The target is a HEPN domain-containing protein from the Patescibacteria group.

Target sequence, possibly a single domain: MKNYENLNPTKEEITTLIESAEGRIKSAKVLLKEQQYRDAISRSYYAFLDAAKALLLTKGKTAKTHEGVLSLFGLEFGKSGEVPKELFRFYKRVKKDREEADYEFLRKFSKSETEEAIKMAEKFVSFIGKKIET

Starting nanobody, numbered sequentially along the chain: QVQLQESGGGLVQAGGSLRLSCAVSGSIISNFDMDWYRQAPGKQRELVASLIDEDIIFYADSVKGRFTITRDNAKNTVYLQMNSLKPEDTAVYYCHARDTTGRSYSDAPQYWGQGTQVTVSS

Computed backbone of the complex, before any changes:
């Protein structure tokens, strides 16, 4: 009997989300070099979103909205202490940065603001990736 | 000028309850991440509770299930409800705010209240 499907579809989804999060960080770094700061911040934000979804899936949880993902992530991993408080502050901050990037066209982002967002995303995705492996 | 004023401390018997208040002036409270810290004599200041967002709340392990942090935006005030108090909870309790509205996360302004004494007798 040939089995071409992943025998654990949830694990495949989790792996795909982590790989996507890592890819978004790589894209954000390229955009930073090209001085495309708004786009780099957007990609940094989506790295948080994908990584948070991946960790939630390890608990069998999903949410339909971006606000729902953050809220559920906080409920699930803040109470337990599994995710450091500072990483939640990073997520909230970069989400706010992305909202400003989307809706405040006169808001200009500096290189240093963009670098900060990328570093926050790197720390978050790295932590989540290691957490999932355990 | 942003100022934090704690109130509600006092002397209480073990098993009792107190509610601490921290009134924010000079800015609206929703501009801040709000924390409660405490410091017992001879000890380092330690985090008690953090209100990062309405749905993102942390507690020190020593107070989980006994303490609750809340915020009332209309009164520009954050509260710490302390139930089932123990002598080990005796400390000066400090309100702390981190301004979230600036362009730099790492350089965000921070503010401290003067503290309010909580004493739990056995």
């Amino acid at each position: 009997m040939k089995n071409y499907e992943n025998l654990n579809p949830t694990k495949e989804e989790i792996t795909t989300l982590i790989e996507s999060a890592e890819g978004r960080i790589k894209s954000a770094k390229v955009l930073l070099k090209e001085q495309q700061y708004r786009d780099a911040i957007s990609r940094s934000y989506y790295a948080f979103l994908d990584a948070a979804k991946a960790l939630l899936l390890t608990k069998g949880k999903t949410a339909k909205t971006h606000e729902g993902v953050l809220s559920l992530f906080g409920l699930e991993f803040g109470k337990s202490g599994e995710v450091p408080k500072e990483l939640f502050r990073f997520y909230k901050r970069v989400k706010k940065d992305r909202e400003e990037a989307d809706y405040e066209f006169l808001r200009k982002f500096s290189k240093s603001e963009t670098e900060e967002a990328i570093k926050m995303a790197e720390k978050f995705v790295s932590f989540i990736g290691k957490k999932i492996e355990t | 000028q942003v100022q934090l004023q704690e109130s509600g401390g006092g002397l209480v018997q073990a098993g009792g309850s107190l509610r601490l208040s921290c009134a924010v002036s000079g800015s609206i409270i929703s501009n801040f991440d709000m924390d409660w810290y405490r410091q017992a004599p001879g000890k380092q200041r330690e985090l008690v509770a953090s209100l990062i967002d309405e749905d993102i709340i942390f507690y020190a392990d020593s107070v989980k299930g006994r303490f609750t942090i809340t915020r009332d935006n209309a009164k520009n005030t954050v509260y710490l409800q302390m139930n089932s108090l123990k002598p080990e909870d005796t400390a000066v309790y400090y309100c702390h705010a981190r301004d979230t509205t600036g362009r730099s996360y790492s350089d965000a302004p921070q503010y401290w209240g003067q503290g309010t004494q909580v004493t739990v007798s056995s």

Every structure described here, and every gain, loss or tie, is computed rather than measured.

If the nanobody acquires Tyr105→His, which way does predicted binding move? Sharply downward. In the starting design, this CDR3 tyrosine nestles against the target's Glu86, Arg89, Phe90, Arg93 and Met120, and hydrogen-bonds to Glu86. Histidine's smaller, more polar ring may cover that partly greasy patch poorly, though the variant yields no reliable model of the complex to inspect.

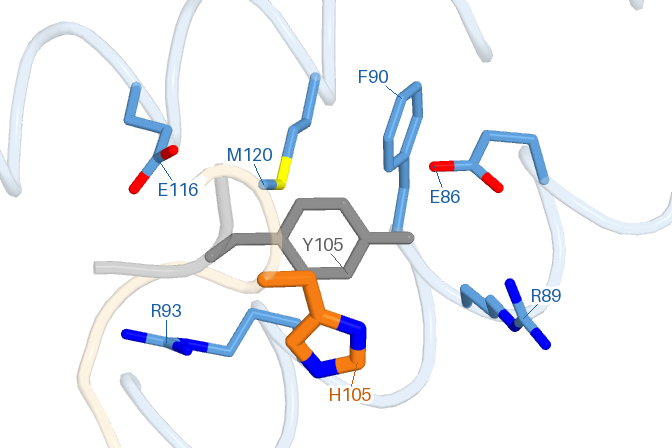
Tyr105→His laid onto the starting pose, with the old side chain in gray, the new one in orange and target residues, including Glu86, Phe90 and Met120, in blue. Only one of the repeated predictions is pictured each time, with dashes for its possible hydrogen bonds; some don't hold up in repeat predictions, and the text doesn't count them.

Is Asp53→Arg predicted to strengthen or weaken binding? To weaken it greatly. Asp53, in CDR2, rests against the target's Lys92, and with arginine there the nanobody cannot be placed with confidence. A plausible reason is that the mutation pushes a long, positive side chain toward an already positive surface.

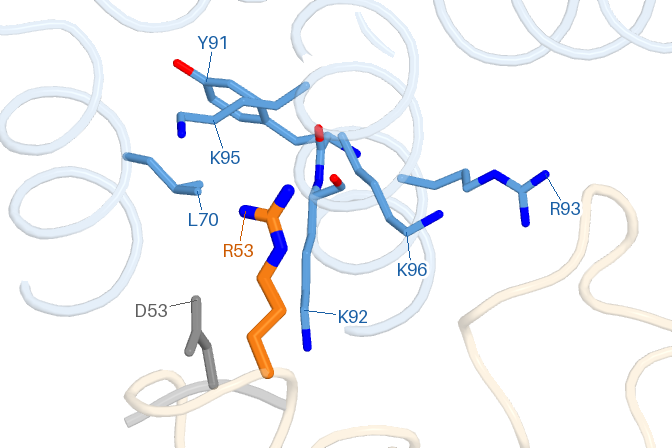
Asp53→Arg laid onto the starting pose, near the target's Lys92, Arg93, Lys95 and Lys96.

Does Tyr105→Leu rate as positive, negative or null for predicted affinity? Strongly negative. No dependable binding arrangement emerges. Leucine is hydrophobic, but it lacks the flat face that tyrosine presents to the target's Phe90 and neighboring arginines, which suggests that greasiness alone is not enough.

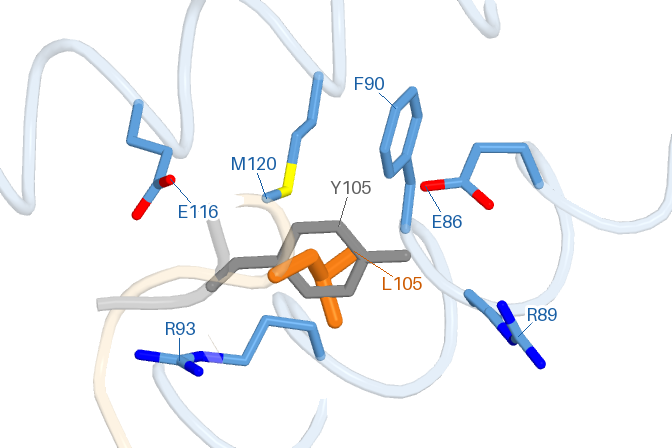
Tyr105→Leu laid onto the starting pose, among the target's Arg89, Phe90, Arg93 and Met120.

Where does modelled binding go with Tyr105→Trp? Far down, again without a trustworthy pose. Tryptophan is aromatic, but its double ring may be too bulky or awkwardly shaped for the space tyrosine occupies between the target's Arg89, Phe90, Arg93 and Met120.

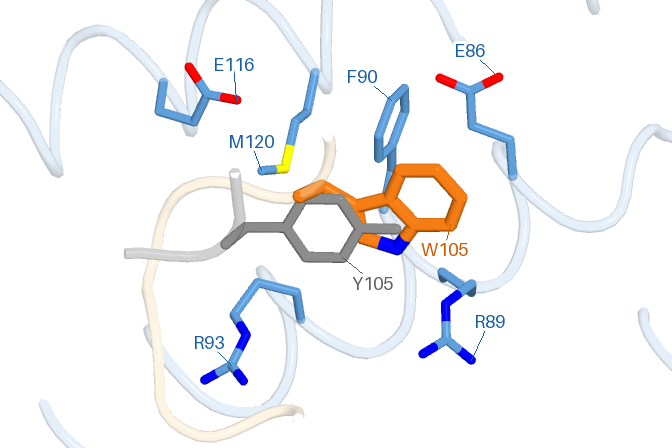
Tyr105→Trp beside the target's Glu86, Arg89, Phe90, Arg93 and Met120.

Should we expect Gly102→Ser/Tyr105→Phe to strengthen or weaken binding? It is predicted to strengthen it, and this variant replaces the starting design as the current lead. Phe105 gives up tyrosine's contacts with the target's Glu86 but still sits against Arg89, Phe90, Arg93 and Met120, so a six-membered aromatic ring seems to matter more than the hydroxyl. Nearby in CDR3, Ser102 keeps glycine's backbone hydrogen bond to the target's Arg93 and may make the loop less floppy. Because the mutations arrive together, neither can claim the gain alone.

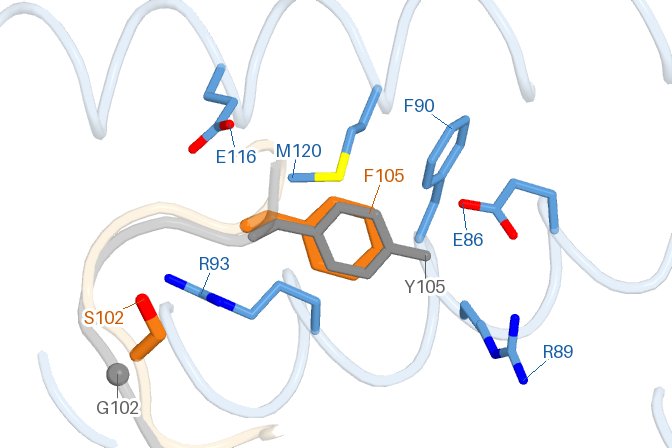
Gly102→Ser/Tyr105→Phe with the target's Glu86, Arg89, Phe90, Arg93 and Met120.

Is Asp35→Thr/Ile52→Thr a plus, a minus or neither for computed affinity? A large minus, with no convincing complex. In the current lead, Asp35 in CDR1 forms a salt bridge with the target's Arg89, while Ile52 in CDR2 leans on the target's Lys85 and Arg89. The threonines remove a negative charge and some nonpolar surface, and either loss, or both, could be responsible.

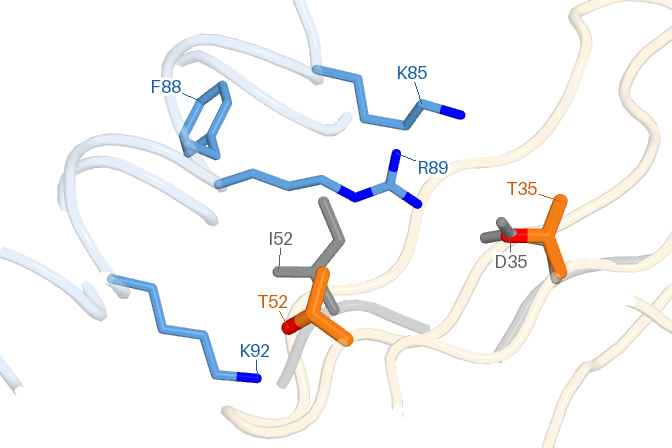
Asp35→Thr/Ile52→Thr laid onto the earlier pose, facing the target's Lys85, Phe88, Arg89 and Lys92.

Suppose the current lead picks up Ser106→Leu: which way does binding move? Probably nowhere; the prediction stays about flat, and serine is kept. This CDR3 serine hydrogen-bonds to the target's Glu116 through both backbone and side chain. Leucine instead presses against the target's Phe90, Glu116 and Met120. Elsewhere, the binder's Asp35 gains a salt bridge to target Lys85 and its Thr100 a backbone hydrogen bond to target Arg93, but its Asp107 approaches the similarly charged Glu116. The gains and costs may simply cancel.

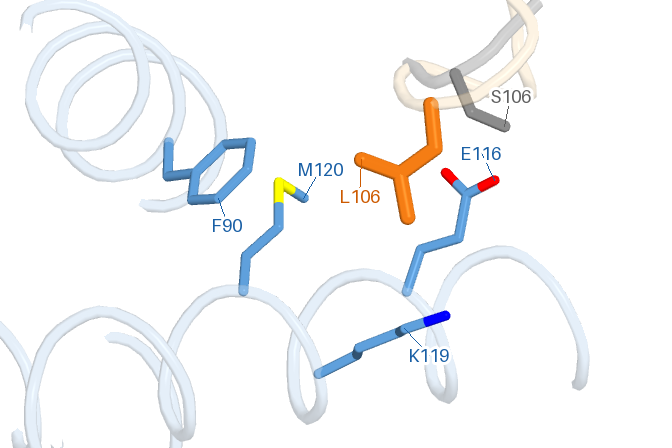
Ser106→Leu next to the target's Phe90, Glu116, Lys119 and Met120.

Does Arg103→Lys tighten or loosen binding? Neither; predicted binding is about the same, so arginine stays. In CDR3, Arg103 makes a salt bridge with the target's Glu113 and a hydrogen bond to the backbone of its Lys108, but lies near its positive Arg107. Lysine keeps the backbone hydrogen bond to target Arg93 and merely rests against Glu113. Giving up attractions along with a repulsion could explain the tie.

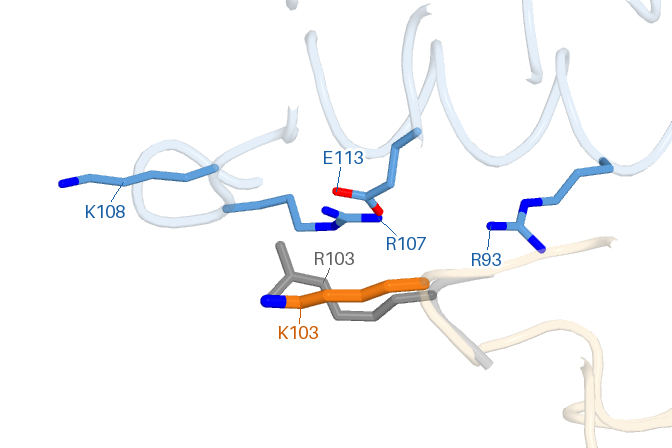
Arg103→Lys with the target's Arg93, Arg107, Lys108 and Glu113.

How does Asp55→Asn rate for predicted affinity? Positive, and it joins the current lead. This CDR2 position hydrogen-bonds to the target's Ser71 before and after, so the contacts do not explain the gain. One possibility is that a neutral amide is easier to pull out of water than a carboxylate with no positive partner.

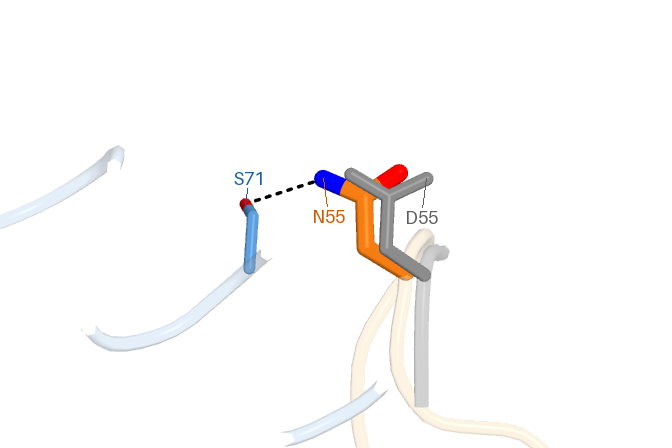
Asp55→Asn beside the target's Ser71.

Which direction does modelled binding take with Ser102→Pro? Downward. The backbone hydrogen bond to the target's Arg93 survives, leaving no obvious lost contact to blame. Proline restricts backbone angles and may strain this part of CDR3.

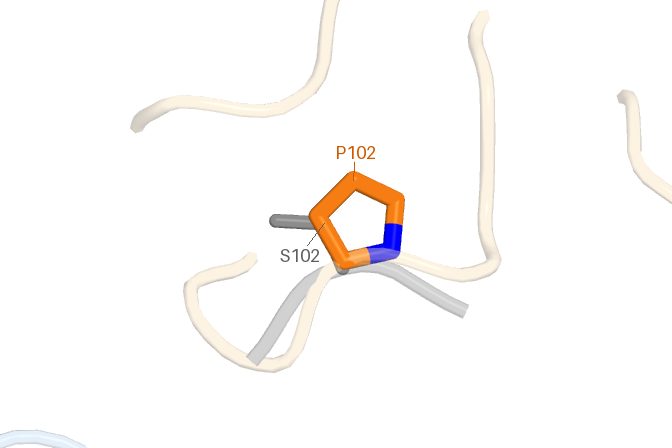
Ser102→Pro in close-up, with no target residue near enough to be drawn.

Is the Thr100→Pro variant predicted to bind more strongly or more weakly? Much more weakly, and its placement becomes uncertain. Thr100 only grazes the target's Arg93 and Lys96, so direct contacts hardly account for such a drop. More likely, proline disturbs the CDR3 shape that positions other residues.

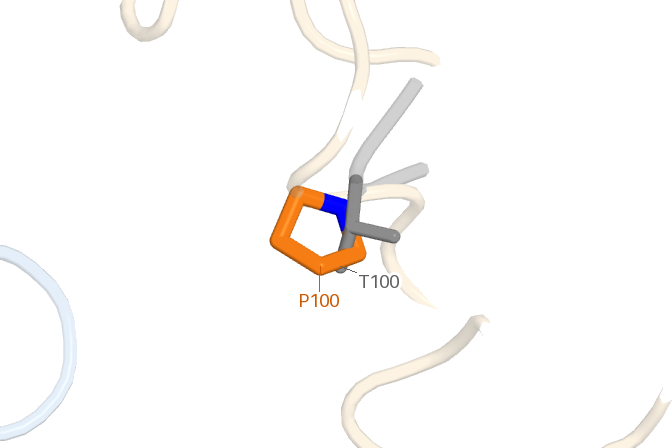
Thr100→Pro, with no target residue within drawing distance.

Is Phe58→Tyr positive, negative or null for expected affinity? Negative. Phe58, in CDR2, lies snugly against the target's Gly78, Lys85 and Phe88. Tyrosine only brushes Gly78 and Lys85, and the binder's Ser50 loses its hydrogen bond to that lysine. The added hydroxyl seems to fit poorly and unseat the ring.

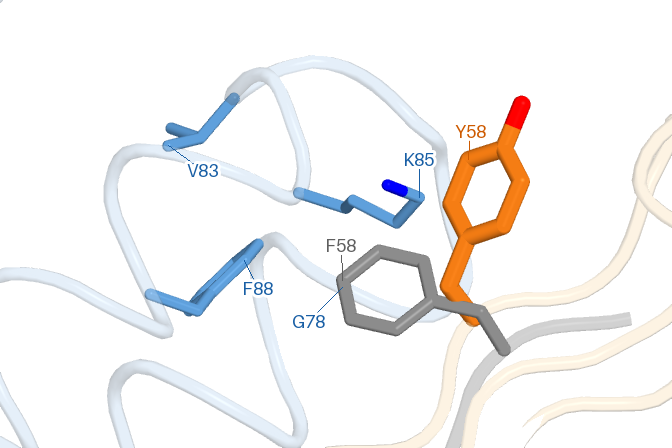
Phe58→Tyr with the target's Gly78, Val83, Lys85 and Phe88.

If the current lead takes on Ile52→Leu, where does predicted binding go? Upward, and the mutation is carried forward. Leucine keeps isoleucine's contacts with the target's Lys85 and Arg89 and adds packing against Phe88 and Lys92. The binder's Ile56 also settles against target Lys92, and its Arg98 against target Arg89. Moving the side chain's branch point apparently improves the fit. Lysine and arginine have long hydrocarbon stems, so even a charged surface can suit a hydrophobic partner.

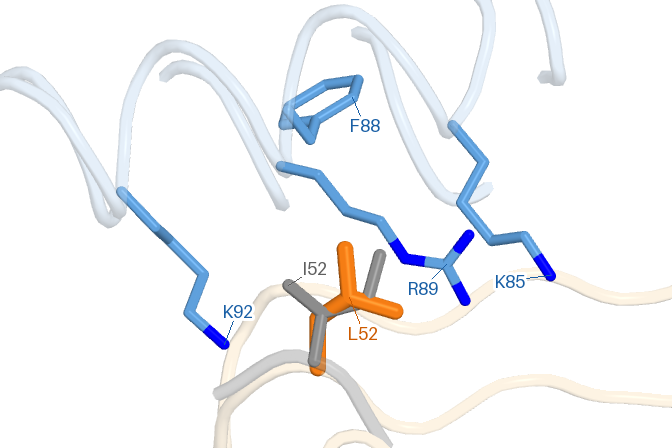
Ile52→Leu among the target's Lys85, Phe88, Arg89 and Lys92.

Does Phe105→Arg strengthen or weaken computed binding? It weakens it severely. Arginine forms salt bridges with the target's Asp97 and Glu116, but abandons the ring's contacts with Arg89, Phe90 and Met120 and brings positive charge close to Arg93. The binder's Lys64 and Arg103 also lose polar links to the target. The new salt bridges appear to be poor compensation for a well-seated aromatic ring.

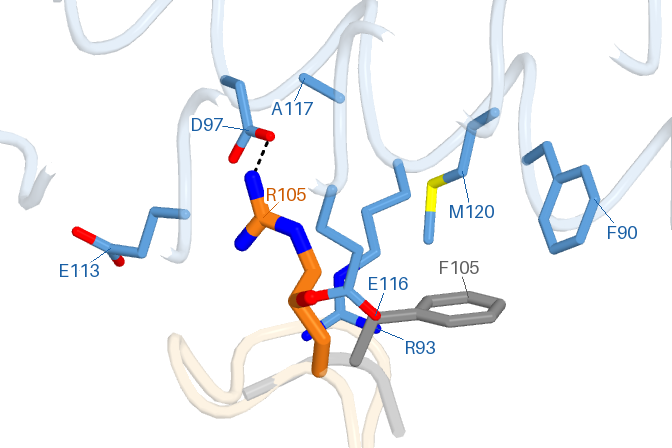
Phe105→Arg with the target's Phe90, Arg93, Asp97, Glu116 and Met120.

What is the verdict on Leu52→Ile/Ser102→Arg for predicted affinity? Negative. Returning to isoleucine gives up packing against the target's Phe88 and Lys92, and the binder's Asp35 loses its salt bridge to target Lys85. Arg102 retains the backbone hydrogen bond to target Arg93, and new contacts from the binder's Phe58, Thr100 and Ser104 do not rescue the variant. The earlier comparison at position 52 suggests that the reversal contributes, while arginine's own effect is unresolved.

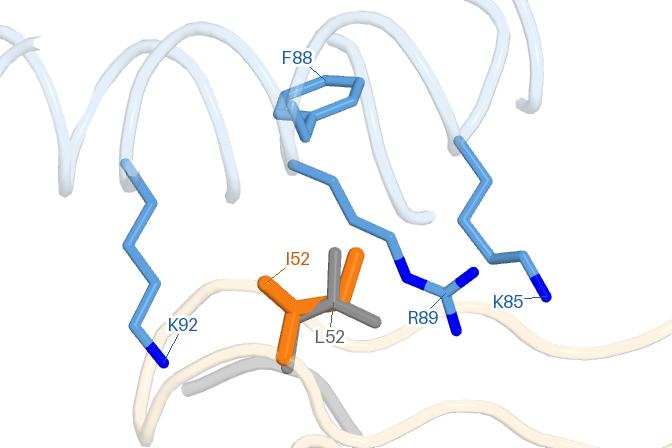
The Leu52→Ile mutation beside the target's Lys85, Phe88, Arg89 and Lys92.

With Ile56→His added, does modelled binding rise or fall? It rises, making this variant the current lead. In CDR2, Ile56 touches the target's Leu70, Phe88 and Lys92. Histidine stays against Leu70 and Phe88 and adds a hydrogen bond to Leu70's backbone. Contacts shift nearby: the target's Lys92 trades its salt bridge with binder Asp33 for one with Asp53 and loses its hydrogen bond to binder Leu52's backbone, while binder Asp35 lets go of target Arg89. A ring that both packs and hydrogen-bonds may explain the gain, though the reshuffling makes that uncertain.

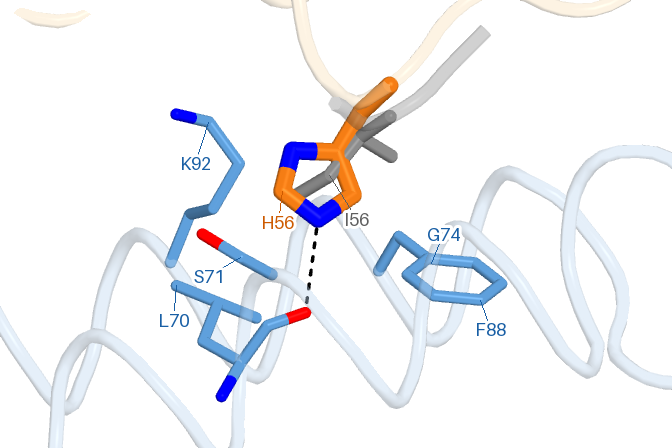
Ile56→His with the target's Leu70, Ser71, Gly74, Phe88 and Lys92.

Is Asp33→Ile expected to strengthen or weaken binding? To weaken it drastically, leaving no credible pose. Asp33, in CDR1, forms a salt bridge with the target's Arg89, which isoleucine cannot do. That negative charge may be especially useful because the binder's own positive Arg98 lies close to Arg89.

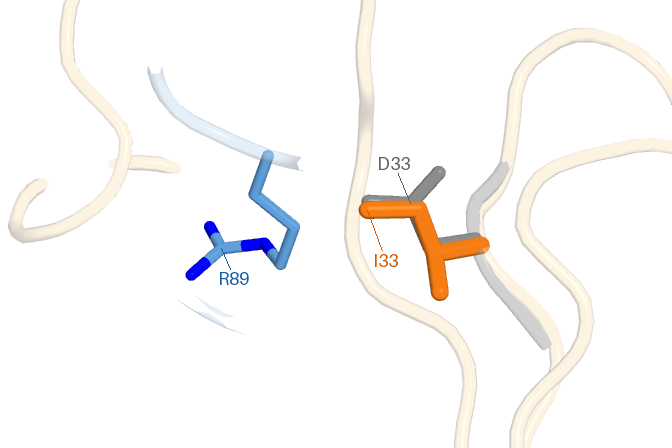
Asp33→Ile laid onto the earlier pose, next to the target's Arg89.

The best design overall carries Ile52→Leu/Asp55→Asn/Ile56→His/Gly102→Ser/Tyr105→Phe. It is predicted to bind far better than the starting nanobody, and its interface is modelled with confidence.

Final sequence: QVQLQESGGGLVQAGGSLRLSCAVSGSIISNFDMDWYRQAPGKQRELVASLLDENHIFYADSVKGRFTITRDNAKNTVYLQMNSLKPEDTAVYYCHARDTTSRSFSDAPQYWGQGTQVTVSS

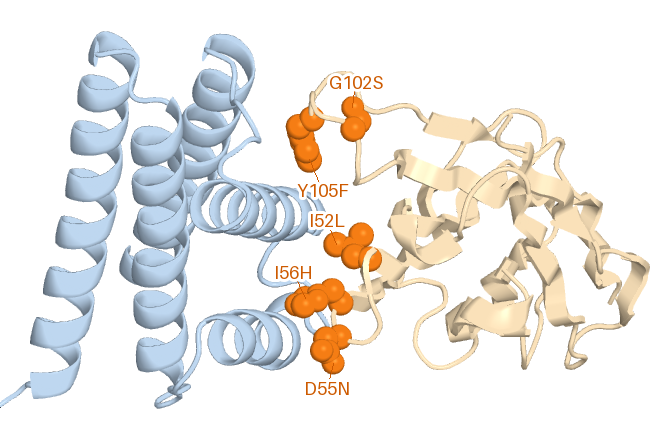
The whole final complex, with the target in pale blue, the binder in pale orange and the side chains that differ from the start as orange spheres.

Against this target, the predictions favor a binder that meets the positive helix face with acids. In the final model, the binder's Asp33, Asp35 and Asp53 pair with the target's Arg89, Lys85 and Lys92, respectively. Replacing Asp33 or Asp53 alone is very costly, while Asp35 is tested only alongside another mutation. Opposite the target's uncharged Ser71, a neutral asparagine at binder position 55 is preferred to an acid.

The predictions also favor closely fitted packing. Around the target's Phe88, that means leucine at binder position 52, phenylalanine at 58, and histidine at 56, where it can also hydrogen-bond to the target backbone. Against the target's Phe90 and Met120, binder position 105 calls for phenylalanine or tyrosine, with Phe105 plus Ser102 the preferred combination. Positions 103 and 106 look more forgiving, accepting lysine and leucine, respectively, with little change.

The changes to avoid, by these predictions, are removing the binder's salt-bridging acids, adding a hydroxyl to Phe58, putting histidine, leucine, tryptophan or arginine at 105, and introducing proline at 100 or 102 in CDR3.